A binder at this site on the Phage Tail Collar domain protein of Azospirillum lipoferum faced a mixed chemical problem: helical glutamines with amides to pair, loop tyrosines with rings to cover, and charges of both signs nearby. The effects on binding were inferred from modelled complexes, so every structure and outcome here was computed rather than measured.

Target sequence: MMEYLISDIILLACSYVPESFLPCDGSIVPIAQYQALYSLIGTQYGGDGRTTFGLPNLKGKEPLPTLHYVICYNGYYPPRPA

Starting antibody Fv: VH: DVQLQESGPSLVKPSQTLSLTCSVTGDSIKIYIISWIRKFPGNRLEYMGYVINRRSPGYNPSLKSRISITRDTSKNQYYLDLNSVTTEDTATYYCANENLDYWGQGTLVTVSA VL: DIVLTQSPATLSVTPGNSVSLSCRASQSDVRYSHWYQQKSHESPRLLIKYASKAESGIPSRFRGRGRGTRFRLSINSVETEDFGMYFCQQSSDFPRTFGGGTKLEIK

Predicted starting complex, target first:
């Protein structure tokens, strides 16, 4: 069974966003719901850093118009050096 | 399966620090955030805060001057310290993961003289 | 903080009948709401996430709906194991907050 790291960005051909992923559409989302993802990407894509943060915006960056990028918010936490 | 278990004293005197441990066992590789929640007599639930993998914790503003949530990086253990307790801190204390879908069994802490 | 108001505080029901529990948020457009069950001497159990998505293993008699500030949990044909406390919870704003609960008890 394949597992993803939180913050992995993948390119999908299906028309829906799978479980454990959010669209890379630049949305502003709540920290309370996505605490692990916030700890990794911070506010570099927007948000106020108090209650919200932003997702990467990759709309229009796809190789074909029928593809879309998604970001993992629930999976393995990327390990960091001690 | 992931298992969470709270441990610590069941009785704490007013003005002391309430200190609890959350131990994570089983398939613990999927647990990166531990939250602490308490349930008061009368069934009111309060989200206290969270800690993630050696990074900044987030605390409920109502507790911000009294609460500390930490992790032992050498173990799968997470700690809650609540300073300067009063009888109003009497509650059942739970640890849970980020999505609040895995919960420990809870431990009743009574604050009494 | 977002305040969640649950009603009714207590529901008395005969097994086999259906019930509906309500939760109202103090702010408009609370998009991240969830429902928990807590039986006596047990920890809370997540039933419904994101207003309407049942958690894995939850019986189909549990259904959630909600829009804006109003959220409901329906239990069709209540079974004896369903009695206990039910809480709504929100994650649209930090800190997460819970409703005051609805006690589901046998008539």
């Amino acid at each position: 069974m394949m597992e993803y790291l939180i913050s992995d960005i993948i390119l999908l051909a299906c028309s829906y966003v799978p479980e454990s992923f959010l669209p890379c559409d630049g949305s502003i989302v709540p920290i309370a719901q996505y605490q692990a993802l916030y700890s990794l990407i911070g506010t570099q894509y927007g948000g106020d850093g108090r209650t919200t943060f932003g997702l990467p915006n990759l709309k229009g960056k796809e190789p074909l118009p029928t593809l879309h990028y998604v970001i993992c918010y629930n999976g393995y936490y990327p390990p960091r050096p001690a | 399966d992931v298992q969470l278990q709270e441990s610590g004293p069941s009785l704490v005197k007013p003005s002391q620090t309430l200190s609890l441990t959350c131990s994570v066992t089983g398939d613990s590789i999927k647990i990166y955030i531990i939250s602490w929640i308490r349930k008061f007599p009368g069934n009111r639930l309060e989200y206290m805060g969270y800690v993630i993998n050696r990074r900044s914790p987030g605390y409920n503003p109502s507790l911000k001057s009294r609460i500390s949530i930490t992790r032992d990086t050498s173990k799968n253990q997470y700690y809650l310290d609540l300073n300067s307790v009063t009888t109003e801190d009497t509650a059942t204390y739970y640890c849970a993961n980020e999505n609040l879908d895995y919960w420990g069994q809870g431990t009743l802490v009574t604050v009494s003289a | 903080d977002i305040v969640l108001t649950q009603s009714p505080a207590t529901l008395s029901v005969t097994p086999g009948n259906s019930v509906s529990l309500s939760c109202r948020a103090s702010q408009s457009d609370v998009r991240y709401s969830h429902w928990y069950q807590q039986k006596s001497h047990e920890s809370p159990r997540l039933l419904i996430k994101y207003a309407s998505k049942a958690e894995s293993g939850i019986p189909s008699r549990f259904r959630g709906r909600g829009r804006g500030t109003r959220f409901r949990l329906s239990i069709n044909s209540v079974e004896t194991e369903d009695f206990g406390m039910y809480f709504c919870q929100q994650s649209s704003d930090f800190p997460r907050t819970f409703g005051g609960g609805t006690k589901l008890e046998i008539k």

Numbering is sequential along each chain, and binder residues are marked VH or VL. In the starting model, VL surrounded target Gln33, while VH met target Gln35 and Ala36 and extended its first two CDRs toward Tyr76, Tyr77 and Arg80.

The first variant had alanine in place of VH Tyr32, histidine in place of VL Arg31 and tryptophan in place of VL Asp93; checked in silico, it looked like a downgrade. The tyrosine had rested against target Tyr76 and Tyr77 and the aspartate against Thr51, while the arginine had no steady partner. The new complex could not be modelled reliably, and no single edit could be blamed.

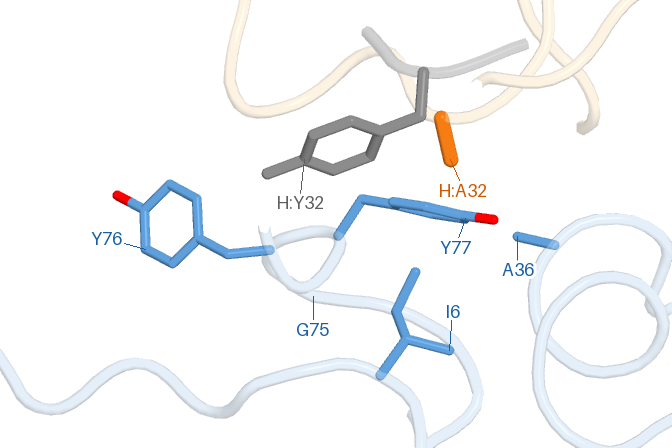
Alanine (orange) in place of VH Tyr32 (gray), laid onto the earlier pose, with target Ile6, Tyr76 and Tyr77 (blue). Here and below, any dashes link polar atoms that lie close in one sampled model; the text follows the consensus of the predictions, so the two can differ.

With lysine in place of VH Tyr32, predicted binding was essentially unchanged. The lysine traded the two target tyrosines for contact with Ile6 and Gly75 and a hydrogen bond to Asn74, while VH Lys30 lost its salt bridge to target Glu3. Gains and losses may have cancelled, and the starting design stayed.

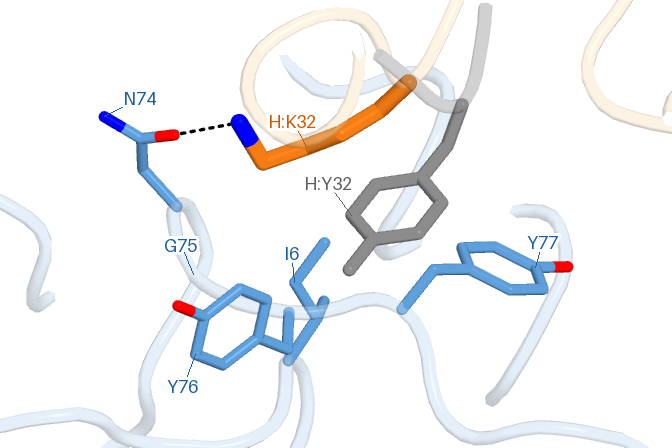
Lysine in place of VH Tyr32, with target Ile6, Asn74 and Gly75.

Tyrosine in place of VH Lys30, tryptophan in place of VH Arg54 and methionine in place of VL Tyr32 made predicted binding weaker. The old residues had, respectively, paired with target Glu3, grazed Arg80, and covered Pro30, Gln33 and Tyr34. No trustworthy pose emerged to show which change mattered.

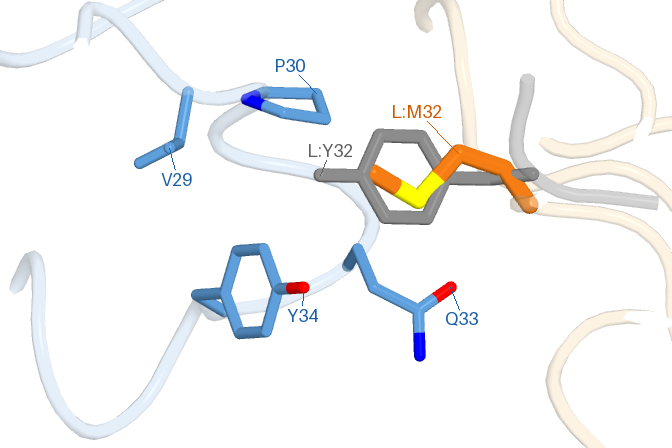
Methionine in place of VL Tyr32, with target Pro30, Gln33 and Tyr34.

For alanine in place of VH Tyr32 alone, the prediction was improved binding, and this became the best design so far. Alanine kept contact with target Tyr77 but gave up Tyr76; VH Ile52 also lost target Ala36, and VL Phe94 lost target Ala32. These losses did not explain the gain, though the ring may have crowded the site. The first variant's setback therefore probably involved its VL edits.

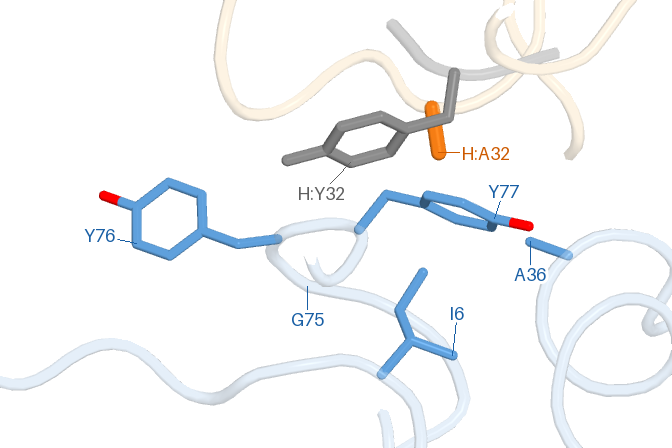
Alanine in place of VH Tyr32, with target Ala36, Tyr76 and Tyr77.

Checked in silico, arginine in place of VH Ile29 looked like an upgrade and was kept. Both side chains lay against target Tyr76, but now VH Asp27 hydrogen-bonded to that tyrosine and VH Lys30 leaned on it too. Arginine's long stem and flat cationic head suit aromatic rings, and it may have helped the loop settle around this one.

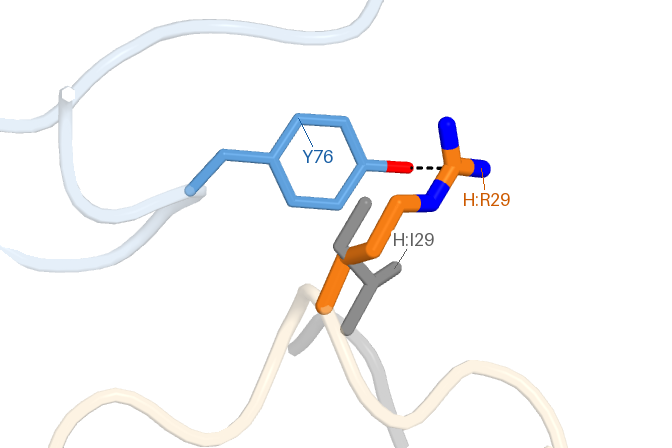
Arginine in place of VH Ile29, with target Tyr76.

With histidine in place of VH Asn53, methionine in place of VL Ser92 and leucine in place of VL Arg96, predicted binding stayed about level, and none was kept. Histidine preserved the contact with target Tyr77, and methionine, like serine, only skimmed the surface. Leucine exchanged a hydrogen bond to the target Ala32 backbone for nonpolar contact with that residue, possibly an even trade.

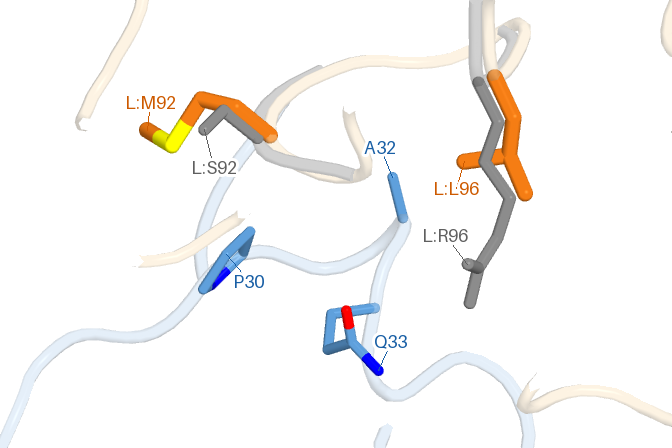
Methionine in place of VL Ser92 and leucine in place of VL Arg96, with target Pro30, Ala32 and Gln33.

Glycine in place of VH Arg55 made predicted binding much weaker, leaving no dependable pose. The arginine had lain against target Ser39 and hydrogen-bonded to its backbone, albeit near the like charge of Arg80. Any relief from repulsion was apparently outweighed by losing the side chain, or by the flexibility glycine gives a loop.

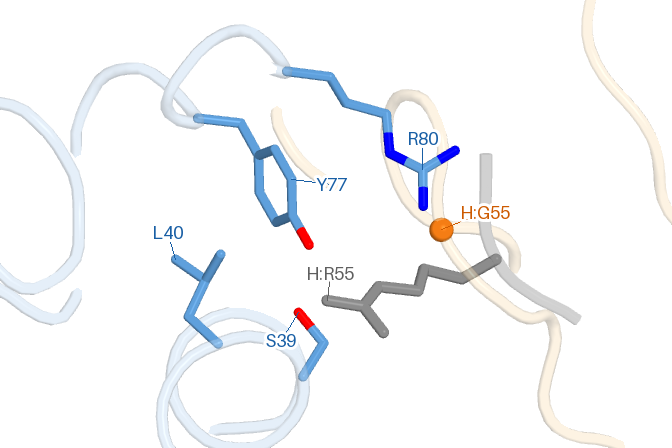
Glycine in place of VH Arg55, with target Ser39 and Arg80.

For glutamate in place of VH Asp27, the computed call was no real change from the best design so far, so aspartate stayed. It had hydrogen-bonded to target Tyr76 while sitting near the negative Glu3. The longer glutamate held no steady contact, perhaps shedding an attraction and a repulsion together.

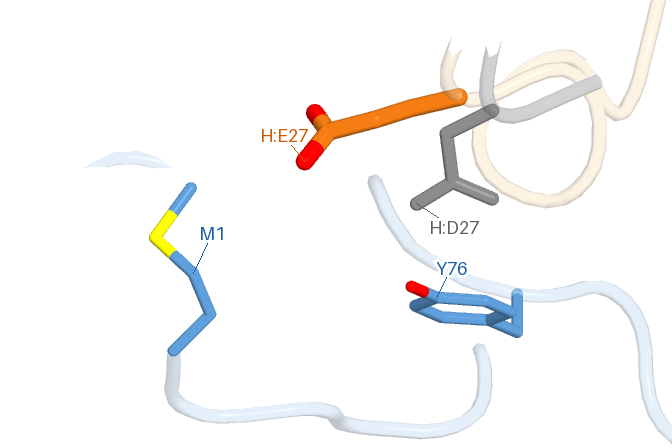
Glutamate in place of VH Asp27, with target Met1 and Tyr76.

Glutamine in place of VL Tyr32 looked like a severe downgrade in silico. The ring had spanned target Pro30, Gln33 and Tyr34, and without it the binder could not be placed with confidence. A flexible amide was probably a poor substitute for a broad aromatic face against proline and tyrosine.

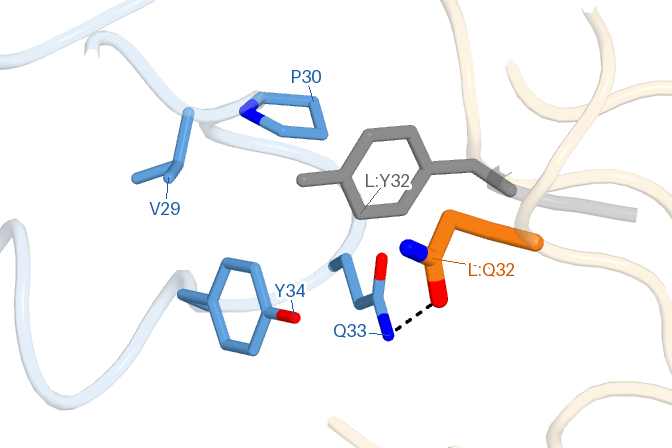
Glutamine in place of VL Tyr32, with target Pro30, Gln33 and Tyr34.

With lysine in place of VH Arg29, arginine in place of VH Lys30 and arginine in place of VL His34, predicted binding was reduced. Both VH positions still touched target Tyr76. In VL, however, the histidine's hydrogen bond to target Gln33 gave way to a glancing contact, and VL Tyr50 stopped resting against that glutamine. This disturbance seemed the likelier cause, though it was not tested alone.

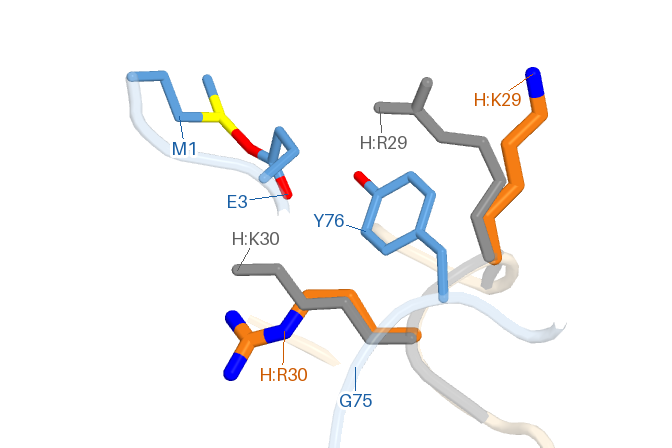
Lysine in place of VH Arg29 and arginine in place of VH Lys30, with target Glu3 and Tyr76.

Glutamine in place of VH Arg55, alanine in place of VL Ser91 and glutamate in place of VL Asp93 made predicted binding stronger, and all were carried forward. Glutamine kept both interactions with target Ser39 without putting a positive charge beside Arg80. Alanine stayed against target Gln33, hydrogen-bonding to it as serine had, now backbone to backbone, and glutamate remained peripheral. Relief of repulsion was a plausible reason, but the credit belonged to the set.

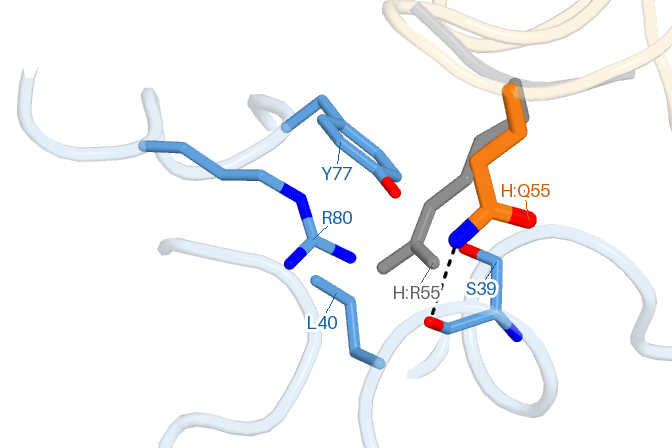
Glutamine in place of VH Arg55, with target Ser39 and Arg80.

For arginine in place of VH Lys30, predicted binding roughly matched the best design so far, which was retained. Arginine kept target Tyr76 and added a salt bridge to Glu3. Other shifts were mixed: VH Gln55 gained a hydrogen bond to target Tyr77 but fitted less closely against Ser39, VL Tyr50 lost its bond to target Tyr73, and VL Glu55 no longer sat near target Glu19.

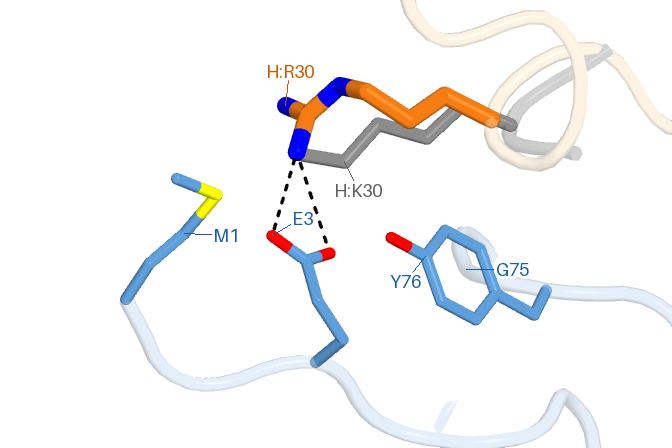
Arginine in place of VH Lys30, with target Glu3 and Tyr76.

Checked in silico, valine in place of VL Ser92 looked like a wash and was not adopted. Either residue only brushed target Pro30, Ala32 and Thr51, as methionine had, suggesting a position with little to grip. VL Glu93 gained contact with target Thr51, while VH Ile52 lost contact with target Ala36.

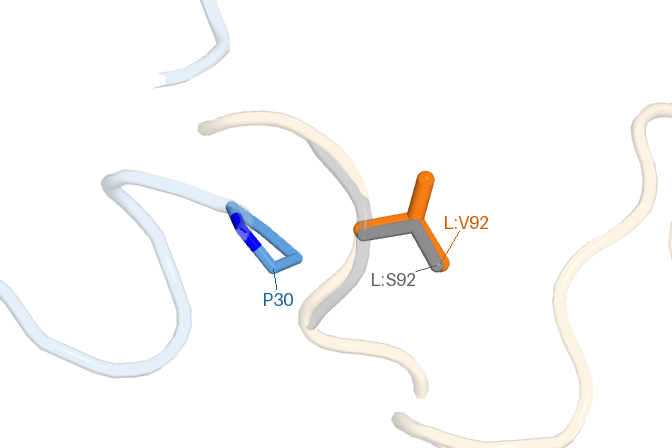
Valine in place of VL Ser92, with target Pro30.

With arginine in place of VH Lys30, valine in place of VH Ile33 and aspartate in place of VH Arg54, predicted binding improved, and all were kept. The new arginine stayed on target Tyr76. Valine held target Ala36 but released Gln35, which VH Ile52 picked up. Aspartate turned an arginine-to-arginine contact into a salt bridge with target Arg80, although VH Gln55 lost its bond to the target Ser39 backbone. The charge reversal was an appealing explanation, but was never isolated.

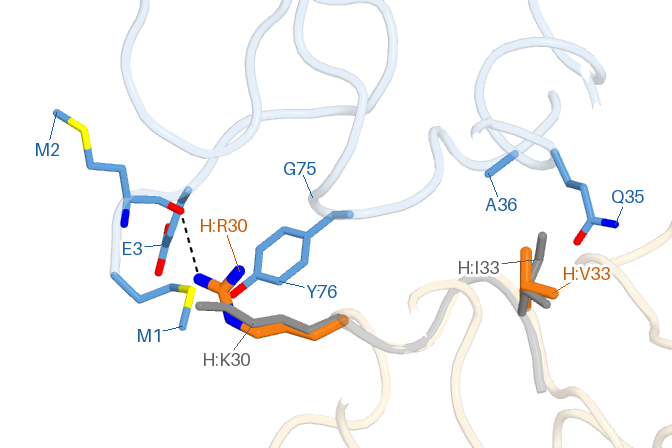
Arginine in place of VH Lys30 and valine in place of VH Ile33, with target Gln35, Ala36 and Tyr76.

Proline in place of VH Arg30, isoleucine in place of VL Tyr50 and leucine in place of VL Glu93 made predicted binding far weaker. Proline still met target Tyr76, but VH Asp27 lost its hold there. Isoleucine only grazed target Tyr34, where the tyrosine had covered Gln33 and hydrogen-bonded to Tyr73. Leucine gained firmer contact with target Thr51, while VL Arg96 lost its bond to the target backbone. Either a constrained VH loop or the missing VL ring could have been responsible.

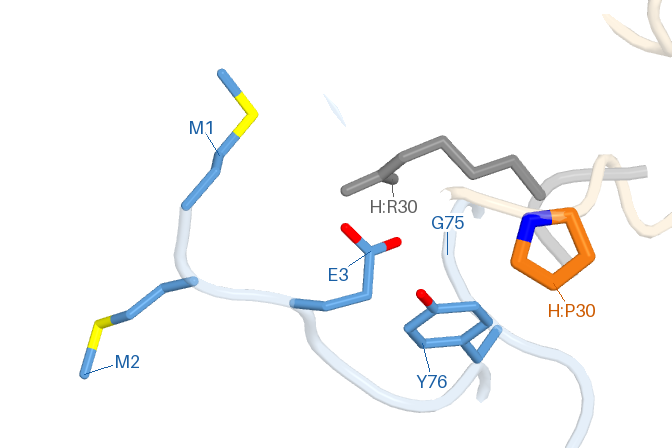
Proline in place of VH Arg30, with target Gly75 and Tyr76.

For lysine in place of VH Arg30, the computed call was about equal to the best design so far, so arginine remained. Both lay against target Tyr76, although VH Asp27 lost some contact with that ring. This reversal suggested that the earlier gain had come mainly from VH Val33, VH Asp54 or both.

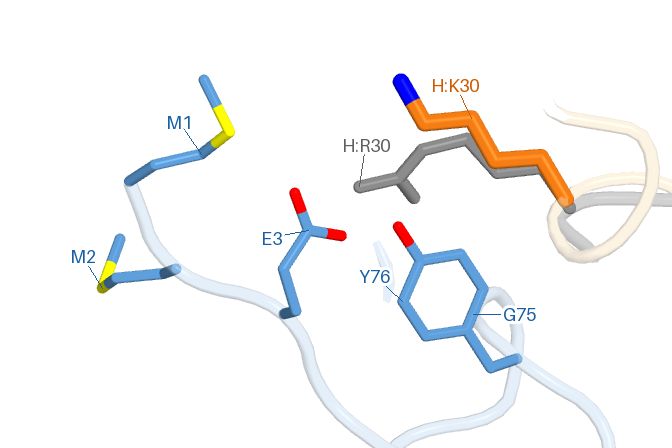
Lysine in place of VH Arg30, with target Glu3 and Tyr76.

Leucine in place of VH Tyr50, isoleucine in place of VL His34 and threonine in place of VL Arg96 looked like a major downgrade in silico. Leucine still reached target Gln35, but the VL edits removed hydrogen bonds to target Gln33 and the Ala32 backbone. VL Tyr32, Lys49 and Tyr50 also lost their respective links to target Tyr34, Glu19 and Tyr73, suggesting that the VL face had loosened broadly.

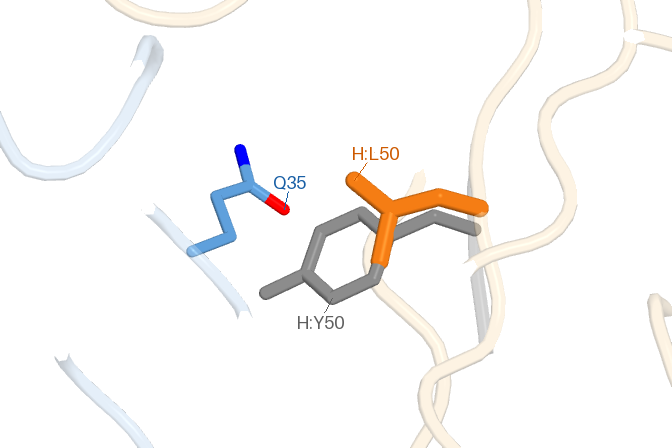
Leucine in place of VH Tyr50, with target Gln35.

With isoleucine in place of VL Arg96, predicted binding hardly moved, and arginine stayed. The hydrogen bond to the target Ala32 backbone gave way to faint contacts with Ala32 and Gln35, while VL Ala91 settled against that target alanine. The bond thus seemed dispensable, pointing to the other edits, or the combination, in the preceding variant.

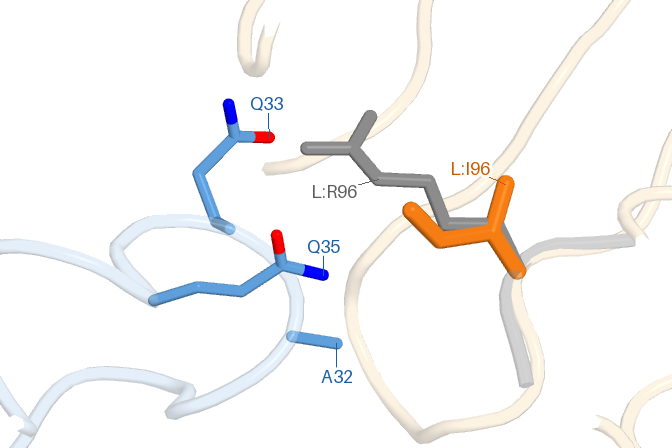
Isoleucine in place of VL Arg96, with target Ala32, Gln33 and Gln35.

The best design overall carried VH Arg29, Arg30, Ala32, Val33, Asp54 and Gln55 with VL Ala91 and Glu93. It was predicted to bind far better than the start, through a confidently modelled interface.

Final sequence: VH: DVQLQESGPSLVKPSQTLSLTCSVTGDSRRIAVISWIRKFPGNRLEYMGYVINDQSPGYNPSLKSRISITRDTSKNQYYLDLNSVTTEDTATYYCANENLDYWGQGTLVTVSA VL: DIVLTQSPATLSVTPGNSVSLSCRASQSDVRYSHWYQQKSHESPRLLIKYASKAESGIPSRFRGRGRGTRFRLSINSVETEDFGMYFCQQASEFPRTFGGGTKLEIK

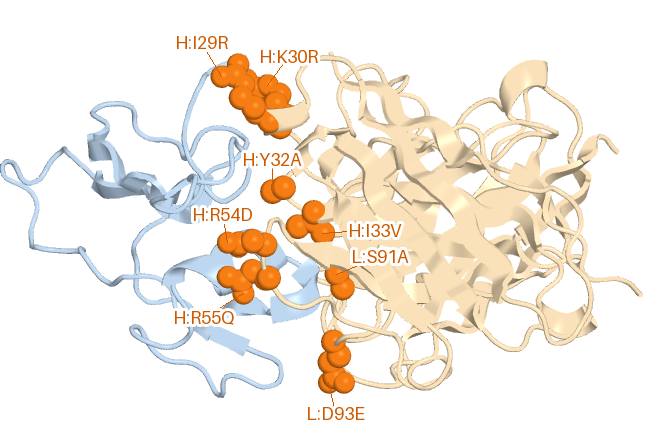
The final complex, with the target pale blue, the binder pale orange and side chains differing from the start as orange spheres.

The predictions favored enclosing target Gln33 with aromatic rings at VL 32 and 50, a compact hydrogen-bonding residue at VL 34 and a small one at VL 91; of these, only VL Tyr32 was tested alone. VH Glu98 bonded to the target backbone at Gln35 and Ala36, and VL Lys49 and Lys53 paired with target Glu19, though none was varied. Against target Tyr76 and Tyr77, the models preferred long basic side chains at VH 29 and 30 and alanine at VH 32. Near target Arg80, they favored designs with an acid at VH 54 and a neutral polar side chain at VH 55 able to reach target Ser39. VL 92 and 96 tolerated some substitution. The changes to avoid were glycine at VH 55, loss of the ring at VL 32 and, less certainly, replacement of VL His34 or VL Tyr50.